Mutational analysis of an antibody Fv modelled against an FMN-binding protein

The target is an FMN-binding protein from Paraclostridium.

Target sequence: MKNLVGKAKELKIKKIDTSYFSHLDDGIYEGEYTINPVSVKVSLEIKESKIRNIKIISHDKGLGGKAEKITADVIDAQSLDVDVVSGATVSSKCILKSIENALIK

Starting Fv, with the heavy and light chains each numbered sequentially: VH: QVQLQQSGAEVKKPGESLKISCEASGYSFTDDWIGWVRQMPGKGLEWMGIIYPKNSETRYSPPFQGQVTITADRSITTAYLEWSSLKASDTAMYYCARVTGSPDYYSFDPWGQGTLVTVSS VL: DIQMTQSPDSLAVSLGERATINCESSQTLQRYPNRLPAVAWYQQKPGQPPKLLISWVKILASGVPDRFSGSGSGTSFTLTISSLQAEDVAVYYCQQSFDGRATFGQGTRLEIK

Co-folded model of the target and the binder:
């Protein structure tokens, strides 16, 4: 039986970036993901083919205190291909997958 | 600090021309579309059209196409709404507003204070 | 063209009570499953220009009190004031821009009961 960290490490995040964002209409997108019992819901703004803002609008138990750095890293890189936050692998992966789910319909 | 300052109220007769103005400040004028919205006395809000000041691209709501002209002057950060021949049915409050979002998916924020146009014989 | 129909046309609510205003579009405003509809709400007090309250169904504009909230999807959208204050007396408008053409609801007048 794998623990939460093991399940999170196996979770694959698509390496989407500005080449994908250029095909998205402007707007507010929402996505969510759960690695039970950790659950994350995000809201993100696409404007002029870029991610302008990411808000974590809800999360359940297990979210690490520093995992919110991941949203800044995604914006800075304009890519989901970013490193997980040290000591917050489950939360980082859950946030990244939530962002992926908001962008892929 | 984004502000839209409109020109003052107008009292006109049918057949006269009119050009009212909307001066923008507190943001880069060429970055966002500006729209015009009509409110007839005691009525609701009607979108008239939007302009992109960078290149003067305009889009009109069909009832207003050919009835008014929307222009912009980037050198004085001002948008205009113009009639070549006013009708009594043009009596209304006219608002300019900054388009937020994209020209395809938008709302209006902020709004100018409005310009009351009264057209009567 | 997309019609936006508000209900009720007028509403009287006691101070501190919940006010609910509905807006229904003539067709779905949901273009993509993950993107919020481009629906906004405005407040207009007598003698004043409209003021943006909410964009994208539920995103509060800067400076708008959190007693205002929005919800909805598809064709049905709601503005809620959780605890009515005296300064909330106004006419409220919904607005869509699904196909780049904005249309407003006819307005709902909110008064103190």
């Amino acid at each position: 039986m794998k623990n939460l960290v093991g399940k999170a490490k196996e979770l694959k995040i698509k390496k989407i970036d500005t080449s994908y964002f250029s095909h998205l209409d402007d707007g507010i997108y929402e996505g969510e993901y759960t690695i039970n019992p950790v659950s994350v819901k995000v809201s993100l703004e696409i404007k002029e083919s870029k991610i302008r803002n990411i808000k974590i609008i809800s999360h359940d138990k297990g979210l690490g205190g520093k995992a919110e750095k991941i949203t800044a890293d995604v914006i800075d890189a304009q890519s989901l291909d970013v490193d997980v936050v040290s000591g917050a692998t489950v939360s980082s992966k859950c946030i990244l997958k939530s962002i992926e789910n908001a962008l892929i319909k | 600090q984004v502000q839209l300052q409109q020109s003052g109220a107008e009292v006109k007769k049918p057949g006269e021309s009119l050009k009212i103005s909307c001066e923008a400040s507190g943001y880069s004028f060429t970055d966002d579309w500006i729209g015009w919205v009509r409110q007839m006395p005691g009525k609701g809000l009607e979108w008239m059209g939007i302009i992109y000041p960078k290149n003067s691209e305009t889009r009109y709501s069909p009832p207003f196409q050919g009835q008014v002209t929307i222009t912009a002057d980037r050198s004085i950060t001002t948008a205009y709404l113009e009639w070549s021949s006013l009708k009594a049915s043009d009596t209304a409050m006219y608002y300019c507003a900054r388009v937020t979002g994209s020209p395809d998916y938008y709302s209006f924020d902020p709004w100018g204070q409005g310009t009351l146009v009264t057209v009567s014989s | 063209d997309i019609q936006m129909t508000q209900s009720p046309d007028s509403l009287a609510v006691s101070l501190g009570e919940r006010a609910t205003i509905n807006c229904e579009s003539s067709q779905t405003l949901q273009r993509y499953p993950n993107r919020l509809p481009a629906v906004a709400w405005y407040q207009q007090k007598p003698g004043q220009p409209p003021k943006l309250l909410i964009s994208w169904v539920k995103i509060l504009a800067s400076g708008v009190p959190d007693r205002f909230s929005g919800s909805g999807s598809g064709t049905s959208f709601t503005l809620t004031i959780s605890s009515l204050q005296a300064e909330d007396v106004a006419v409220y408008y919904c607005q869509q821009s699904f196909d780049g053409r904005a249309t407003f609801g006819q307005g709902t007048r909110l008064e103190i009961k």

Every structure and outcome described here is a computational prediction, and none is a laboratory measurement.

In the first step, light P33G and light R101T together appear, in the predictions, to boost binding. Light P33, in CDR-L1, rests against K105 at the target's C terminus, and glycine gives up that contact. Light position 101, in CDR-L3, makes no consistent contact as either arginine or threonine. The changes nearby are more suggestive: light Y32 now lies against target Y29 and hydrogen bonds to target K105, while light R35 gains contact with target D25 and loses it with G27. Heavy Y105 loses its hydrogen bond to target D25. A flexible glycine may let CDR-L1 settle differently, but neither mutation can be credited alone. Both enter the template, the design on which the next step builds.

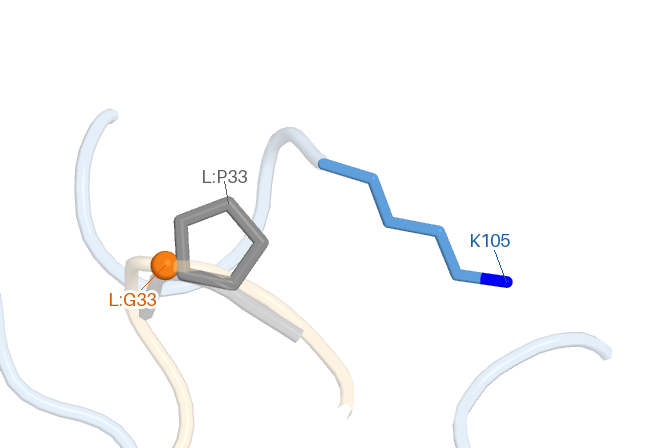
Light P33G beside target K105, with the old side chain in gray, the new one in orange and target residues in blue. Here and below, any dashes link polar atoms that lie close in one sampled model; the text counts only contacts that most of the models share.

If heavy S102F is made, binding to the target is likely to be far poorer. The serine, in CDR-H3, sits against D26 in an acidic loop of the target. With phenylalanine in its place, the model finds no reliable arrangement of the complex, so there are no new contacts to examine. The large ring may be hard to accommodate in this version of CDR-H3. The template keeps its serine.

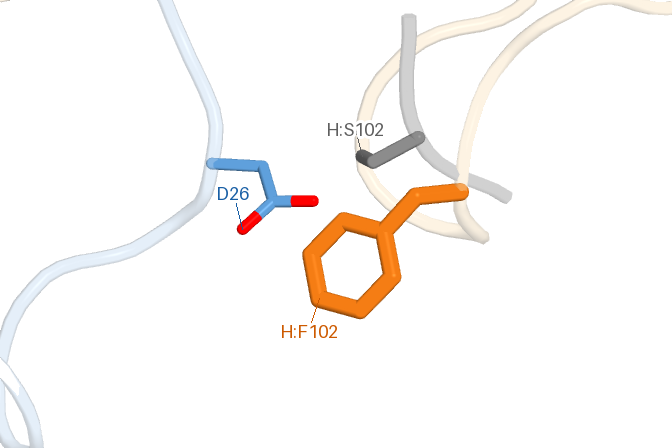
Heavy S102F with target D26.

With heavy P103K, the Fv is predicted to bind more tightly. Neither residue at this CDR-H3 position touches the target consistently, and the only change noted elsewhere is the loss of the hydrogen bond from light Y32 to target K105. The contacts therefore do not explain the gain. Removing the proline could relax the loop, and a positive charge could suit the nearby target aspartates, but both ideas are conjecture. Heavy K103 joins the template.

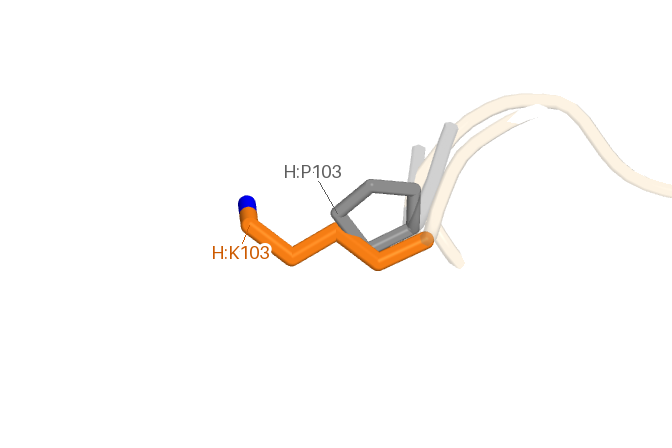
Heavy P103K, with no target residue close enough to be drawn.

Heavy S102F merits a second look on this template, where it leaves predicted binding about the same. Whereas serine touches only target D26, the ring spreads across target D26, G27, I28, E45 and K47. Light Y32 gains a hydrogen bond to the backbone of target H23, and light N34 loses one to the backbone of target A102. The two backgrounds tested differ only by heavy P103K, which suggests that this neighbour governs whether the ring is tolerated. Even so, covering more surface brings no advantage, perhaps because much of that surface is charged. Serine is retained.

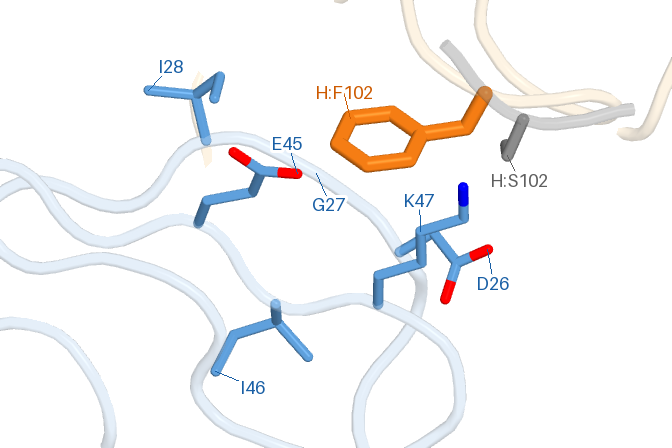
Heavy S102F with target D26, G27, I28, E45, I46 and K47.

In the next step, heavy W33D, heavy G101R and light Y32N appear to strengthen modelled binding. Heavy position 33, in CDR-H1, has no lasting contact before or after. Heavy G101 only grazes target K47, whereas the arginine hydrogen bonds to it through its own backbone. Light Y32 hydrogen bonds to target D25 and lies against D25, Y29 and K105; the smaller asparagine merely brushes target H23, D25 and Y29. Meanwhile, heavy S102 gains a hydrogen bond to target D26, and heavy D104 comes up against target D25 despite their like charges, as heavy Y105 leaves it. The benefit may come from a repositioned CDR-H3, although it cannot be assigned to any single mutation. All three are carried forward.

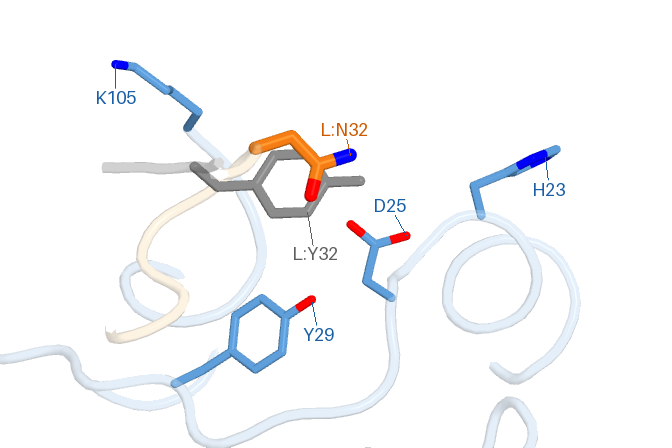
Light Y32N with target H23, D25, Y29 and K105.

If heavy R101T and light R35Q are introduced together, binding is expected to be much weaker. Both replacements preserve the local contacts. Heavy T101 keeps the backbone hydrogen bond to target K47, and light Q35, in CDR-L1, still bonds to the backbone of target D26 and leans on Y29. However, heavy S102 loses its hydrogen bond to target D26, and heavy D104 withdraws from target D25. The pair also removes two positive charges near an acidic surface, which may matter. Neither mutation is kept.

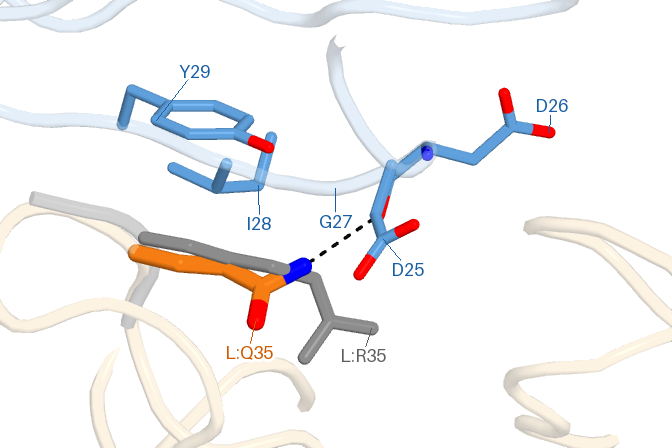
Light R35Q with target D25, D26, G27, I28 and Y29.

With light R35Q alone, the Fv is predicted to bind far more loosely, so this mutation suffices for a large loss. Glutamine again reproduces the arginine's contacts with target D26 and Y29, and the only contact lost is between light I59 and target I28. That seems too little to account for the result. A plausible inference is that the arginine's charge complements target D25 and D26 in a way that a neutral amide cannot. The template keeps light R35.

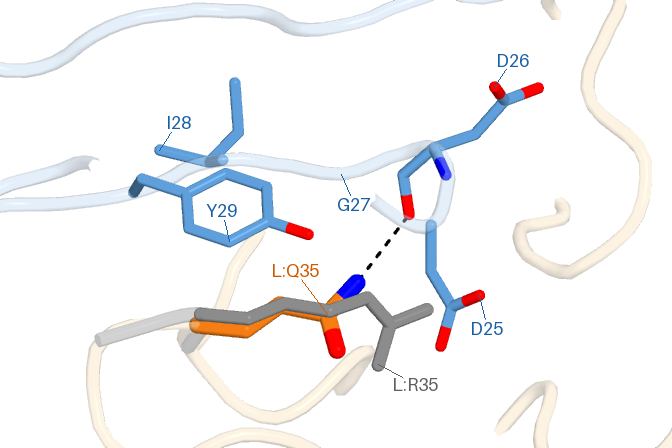
Light R35Q, made alone, with target D25, D26, G27, I28 and Y29.

Heavy Y105H is of interest because it is predicted to impair binding. The tyrosine, in CDR-H3, rests on target D26, while the smaller histidine keeps no regular contact. The effect spreads along the loop: heavy S102 and D104 both lose their hydrogen bonds to target D26, and heavy D104 no longer presses against target D25. The tyrosine may thus help to hold its neighbours in place, and it stays in the template.

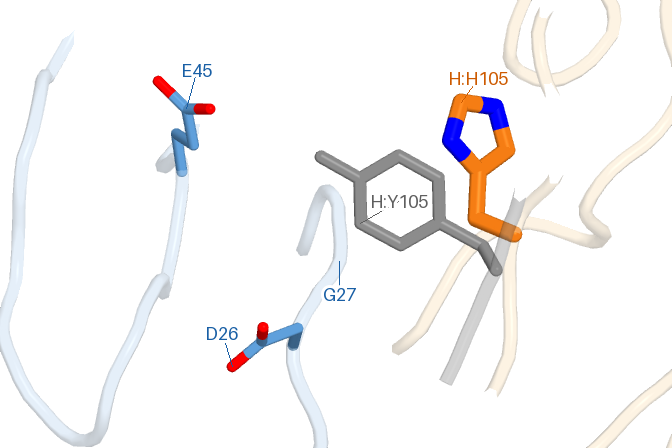
Heavy Y105H with target D26, G27 and E45.

The combination of light R35N, L36H and K58H appears to compromise predicted binding severely. In the template, light R35 engages target D26 and Y29, and light L36 pairs its backbone with that of target I28 while lying against I28 and E30. Light K58, in CDR-L2, forms a salt bridge with target E30, though it also lies near the like-charged target K41. The mutant cannot be placed on the target with confidence. Losing two positive charges and a hydrophobic side chain along one target strand could explain this, but their shares are unknown. The mutations are discarded.

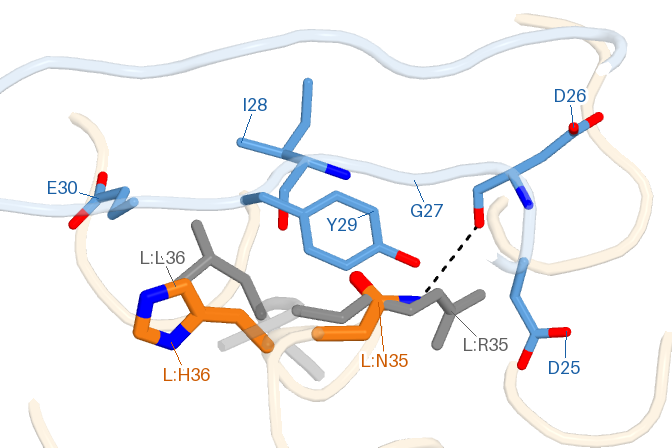
Light R35N and L36H with target D25, D26, G27, I28, Y29 and E30.

If light R31V is made, binding is likely to be poorer. In the current template, this CDR-L1 arginine lies against target D25 and forms a salt bridge with it. Valine, short and uncharged, does neither. CDR-H3 also loses hydrogen bonds, from heavy R101 to target K47 and from heavy S102 and D104 to target D26. The salt bridge may therefore help to seat both chains on the acidic loop. The template is unchanged.

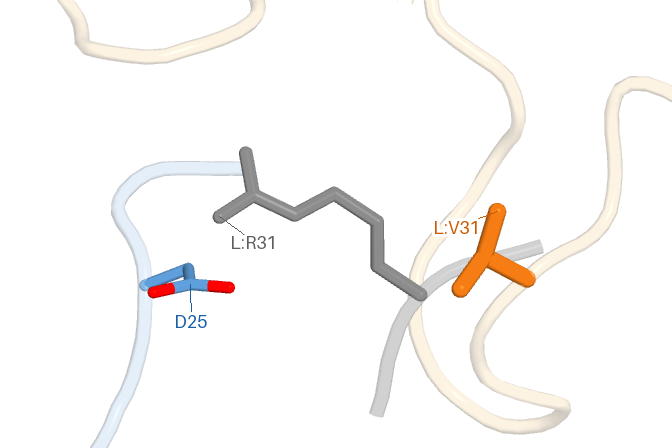
Light R31V with target D25.

With heavy D104G, heavy Y105N and light R35A, the Fv is expected to bind much more loosely. Heavy D104 touches target D25 and D26 and hydrogen bonds to the D26 backbone, with heavy Y105 alongside; glycine and asparagine both fall out of contact. Light A35 still touches target Y29 but lacks the hydrogen bond to D26. Heavy S102 loses its bond to target D26 too, and light R31 and I59 lose close contact with target D25 and I28, respectively. Any relief of charge repulsion from removing the aspartate seems outweighed by these losses, and the set is rejected.

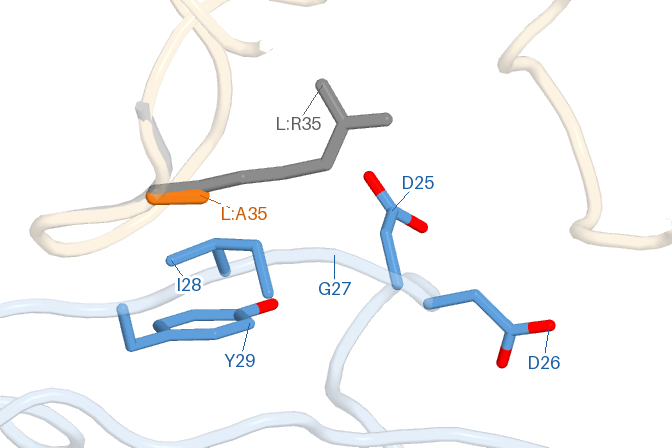
Light R35A with target D25, D26, G27, I28 and Y29.

Heavy Y105F, light L36I and light W56S deserve attention because together they greatly weaken predicted binding. Light I36 retains the leucine's backbone pairing and its contacts with target I28 and E30. Light W56, in CDR-L2, covers target G27 and I28, whereas serine scarcely reaches I28. Heavy F105 trades the tyrosine's firm contact with target D26 for glancing ones with D26, G27 and I28, and heavy D104 loses its hold on both target aspartates. A broad ring should suit the surface left open by a glycine, making the tryptophan's removal a plausible cause, but it is not tested alone. None of the three is adopted.

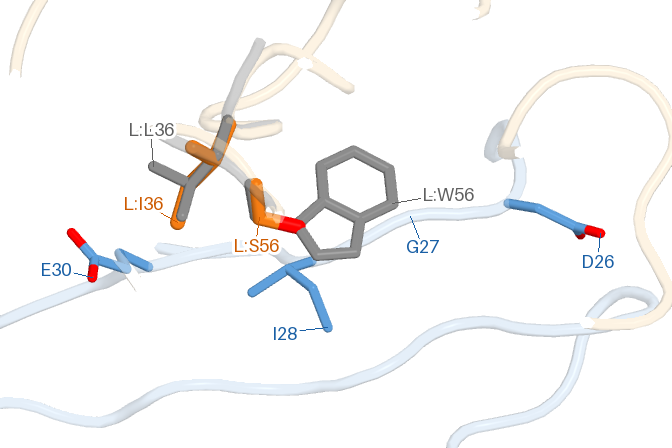
Light L36I and W56S with target D26, G27, I28 and E30.

In the model, heavy D104H appears to reduce binding. This may be surprising, since the aspartate sits close to the like charges of target D25 and D26. Histidine removes that repulsion and still touches D25, but loses contact with D26, including the hydrogen bond to its backbone. Heavy R101 also loses its bond to target K47, and heavy Y105 leaves target D26. The aspartate's fit and hydrogen bonding seem to be worth more than its charge costs, and it remains in the template.

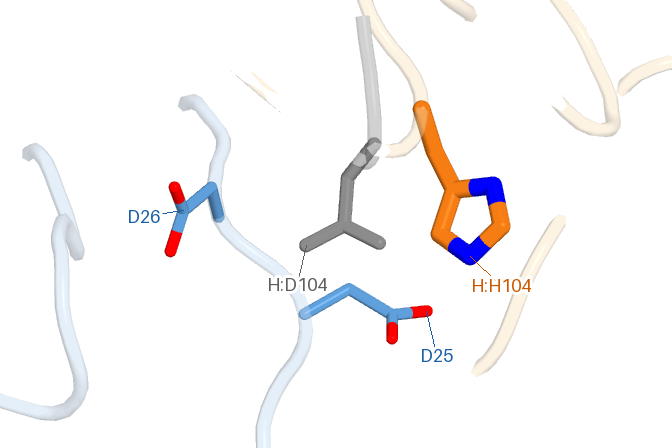
Heavy D104H with target D25 and D26.

If light R35T is made, binding is likely to be far poorer. In place of the arginine's contacts with the target D26 backbone and Y29, the prediction offers no dependable binding mode at all. Threonine is short, branched and neutral. Since the longer glutamine also fares badly, the position probably needs charge, perhaps together with reach. The arginine stays.

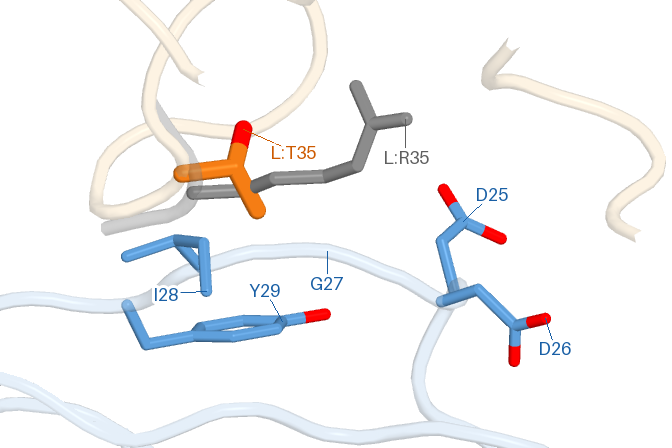
Light R35T with target D25, D26, G27, I28 and Y29.

With light R31K, the Fv is predicted to bind more tightly. Lysine preserves both the close contact and the salt bridge with target D25. Light N32 gains a hydrogen bond to the backbone of target H23, while light N34 loses one to the backbone of target N101. Taken with the valine result, this suggests that a positive charge is the main requirement. The contacts do not clearly show why lysine is preferred, although its slimmer tip may let CDR-L1 adjust. Light K31 enters the template.

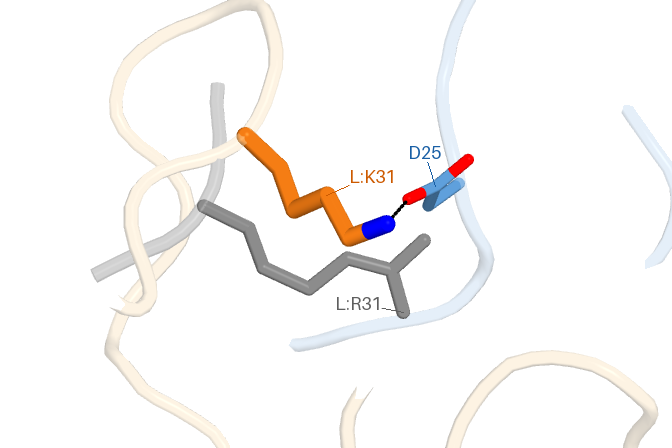
Light R31K with target D25.

Heavy S102D with light L36F is worth examining because the pair sharply impairs predicted binding. In the template, heavy S102 hydrogen bonds to target D26, and light L36 pairs with the target strand at I28 while touching E30. The mutant yields no trustworthy pose. An aspartate could be repelled by target D26, and a phenylalanine could crowd the backbone pairing, but the two effects cannot be separated. Neither mutation is retained.

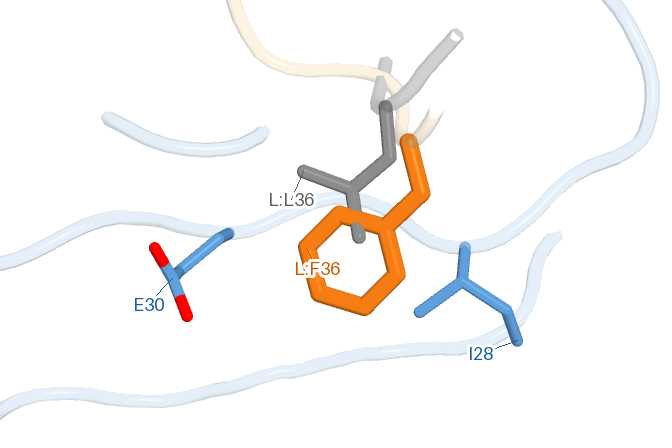
Light L36F with target I28 and E30.

The best design overall is thus the template produced by light R31K. It carries heavy W33D, G101R and P103K, and light R31K, Y32N, P33G and R101T. Its interface is modelled with confidence, and it is predicted to bind far better than the starting Fv.

Final sequence: VH: QVQLQQSGAEVKKPGESLKISCEASGYSFTDDDIGWVRQMPGKGLEWMGIIYPKNSETRYSPPFQGQVTITADRSITTAYLEWSSLKASDTAMYYCARVTRSKDYYSFDPWGQGTLVTVSS VL: DIQMTQSPDSLAVSLGERATINCESSQTLQKNGNRLPAVAWYQQKPGQPPKLLISWVKILASGVPDRFSGSGSGTSFTLTISSLQAEDVAVYYCQQSFDGTATFGQGTRLEIK

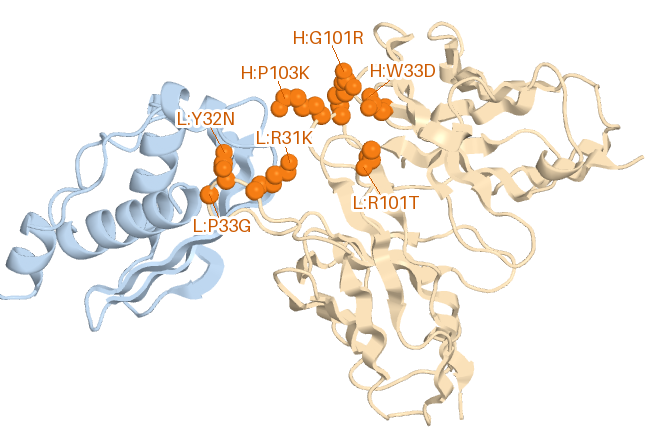
The whole final complex, with the target in pale blue, the binder in pale orange and the side chains that differ from the start as orange spheres.

The predictions favor a binder that grips both the target's acidic loop, D25 and D26, and the strand that follows, G27 to E30. At the loop, they favor positive side chains from the light chain: lysine at position 31 for the salt bridge to target D25, and above all arginine at position 35, which touches target D25 and Y29 and bonds to the D26 backbone. From the heavy chain, they favor a small hydrogen-bonding serine at 102, aspartate at 104 and tyrosine at 105, all gathered around target D26. Lysine is preferred to proline at heavy 103, and the backbone of heavy R101 reaches target K47.

Along the strand, the favored design pairs the backbones of light N34 and L36 with target E30 and I28. It covers target G27 and I28 with the aromatic light W56, sets the hydrophobic light L36 and I59 against target I28, and meets target E30 with the positive light K58. Support for these side chains is less direct, since light L36, W56 and K58 are changed only in combinations, and light N34 and I59 not at all. The predictions argue against neutral residues at light 31 and 35, against histidine at heavy 104 or 105, and against adding bulk at heavy 102 merely to touch more of the target.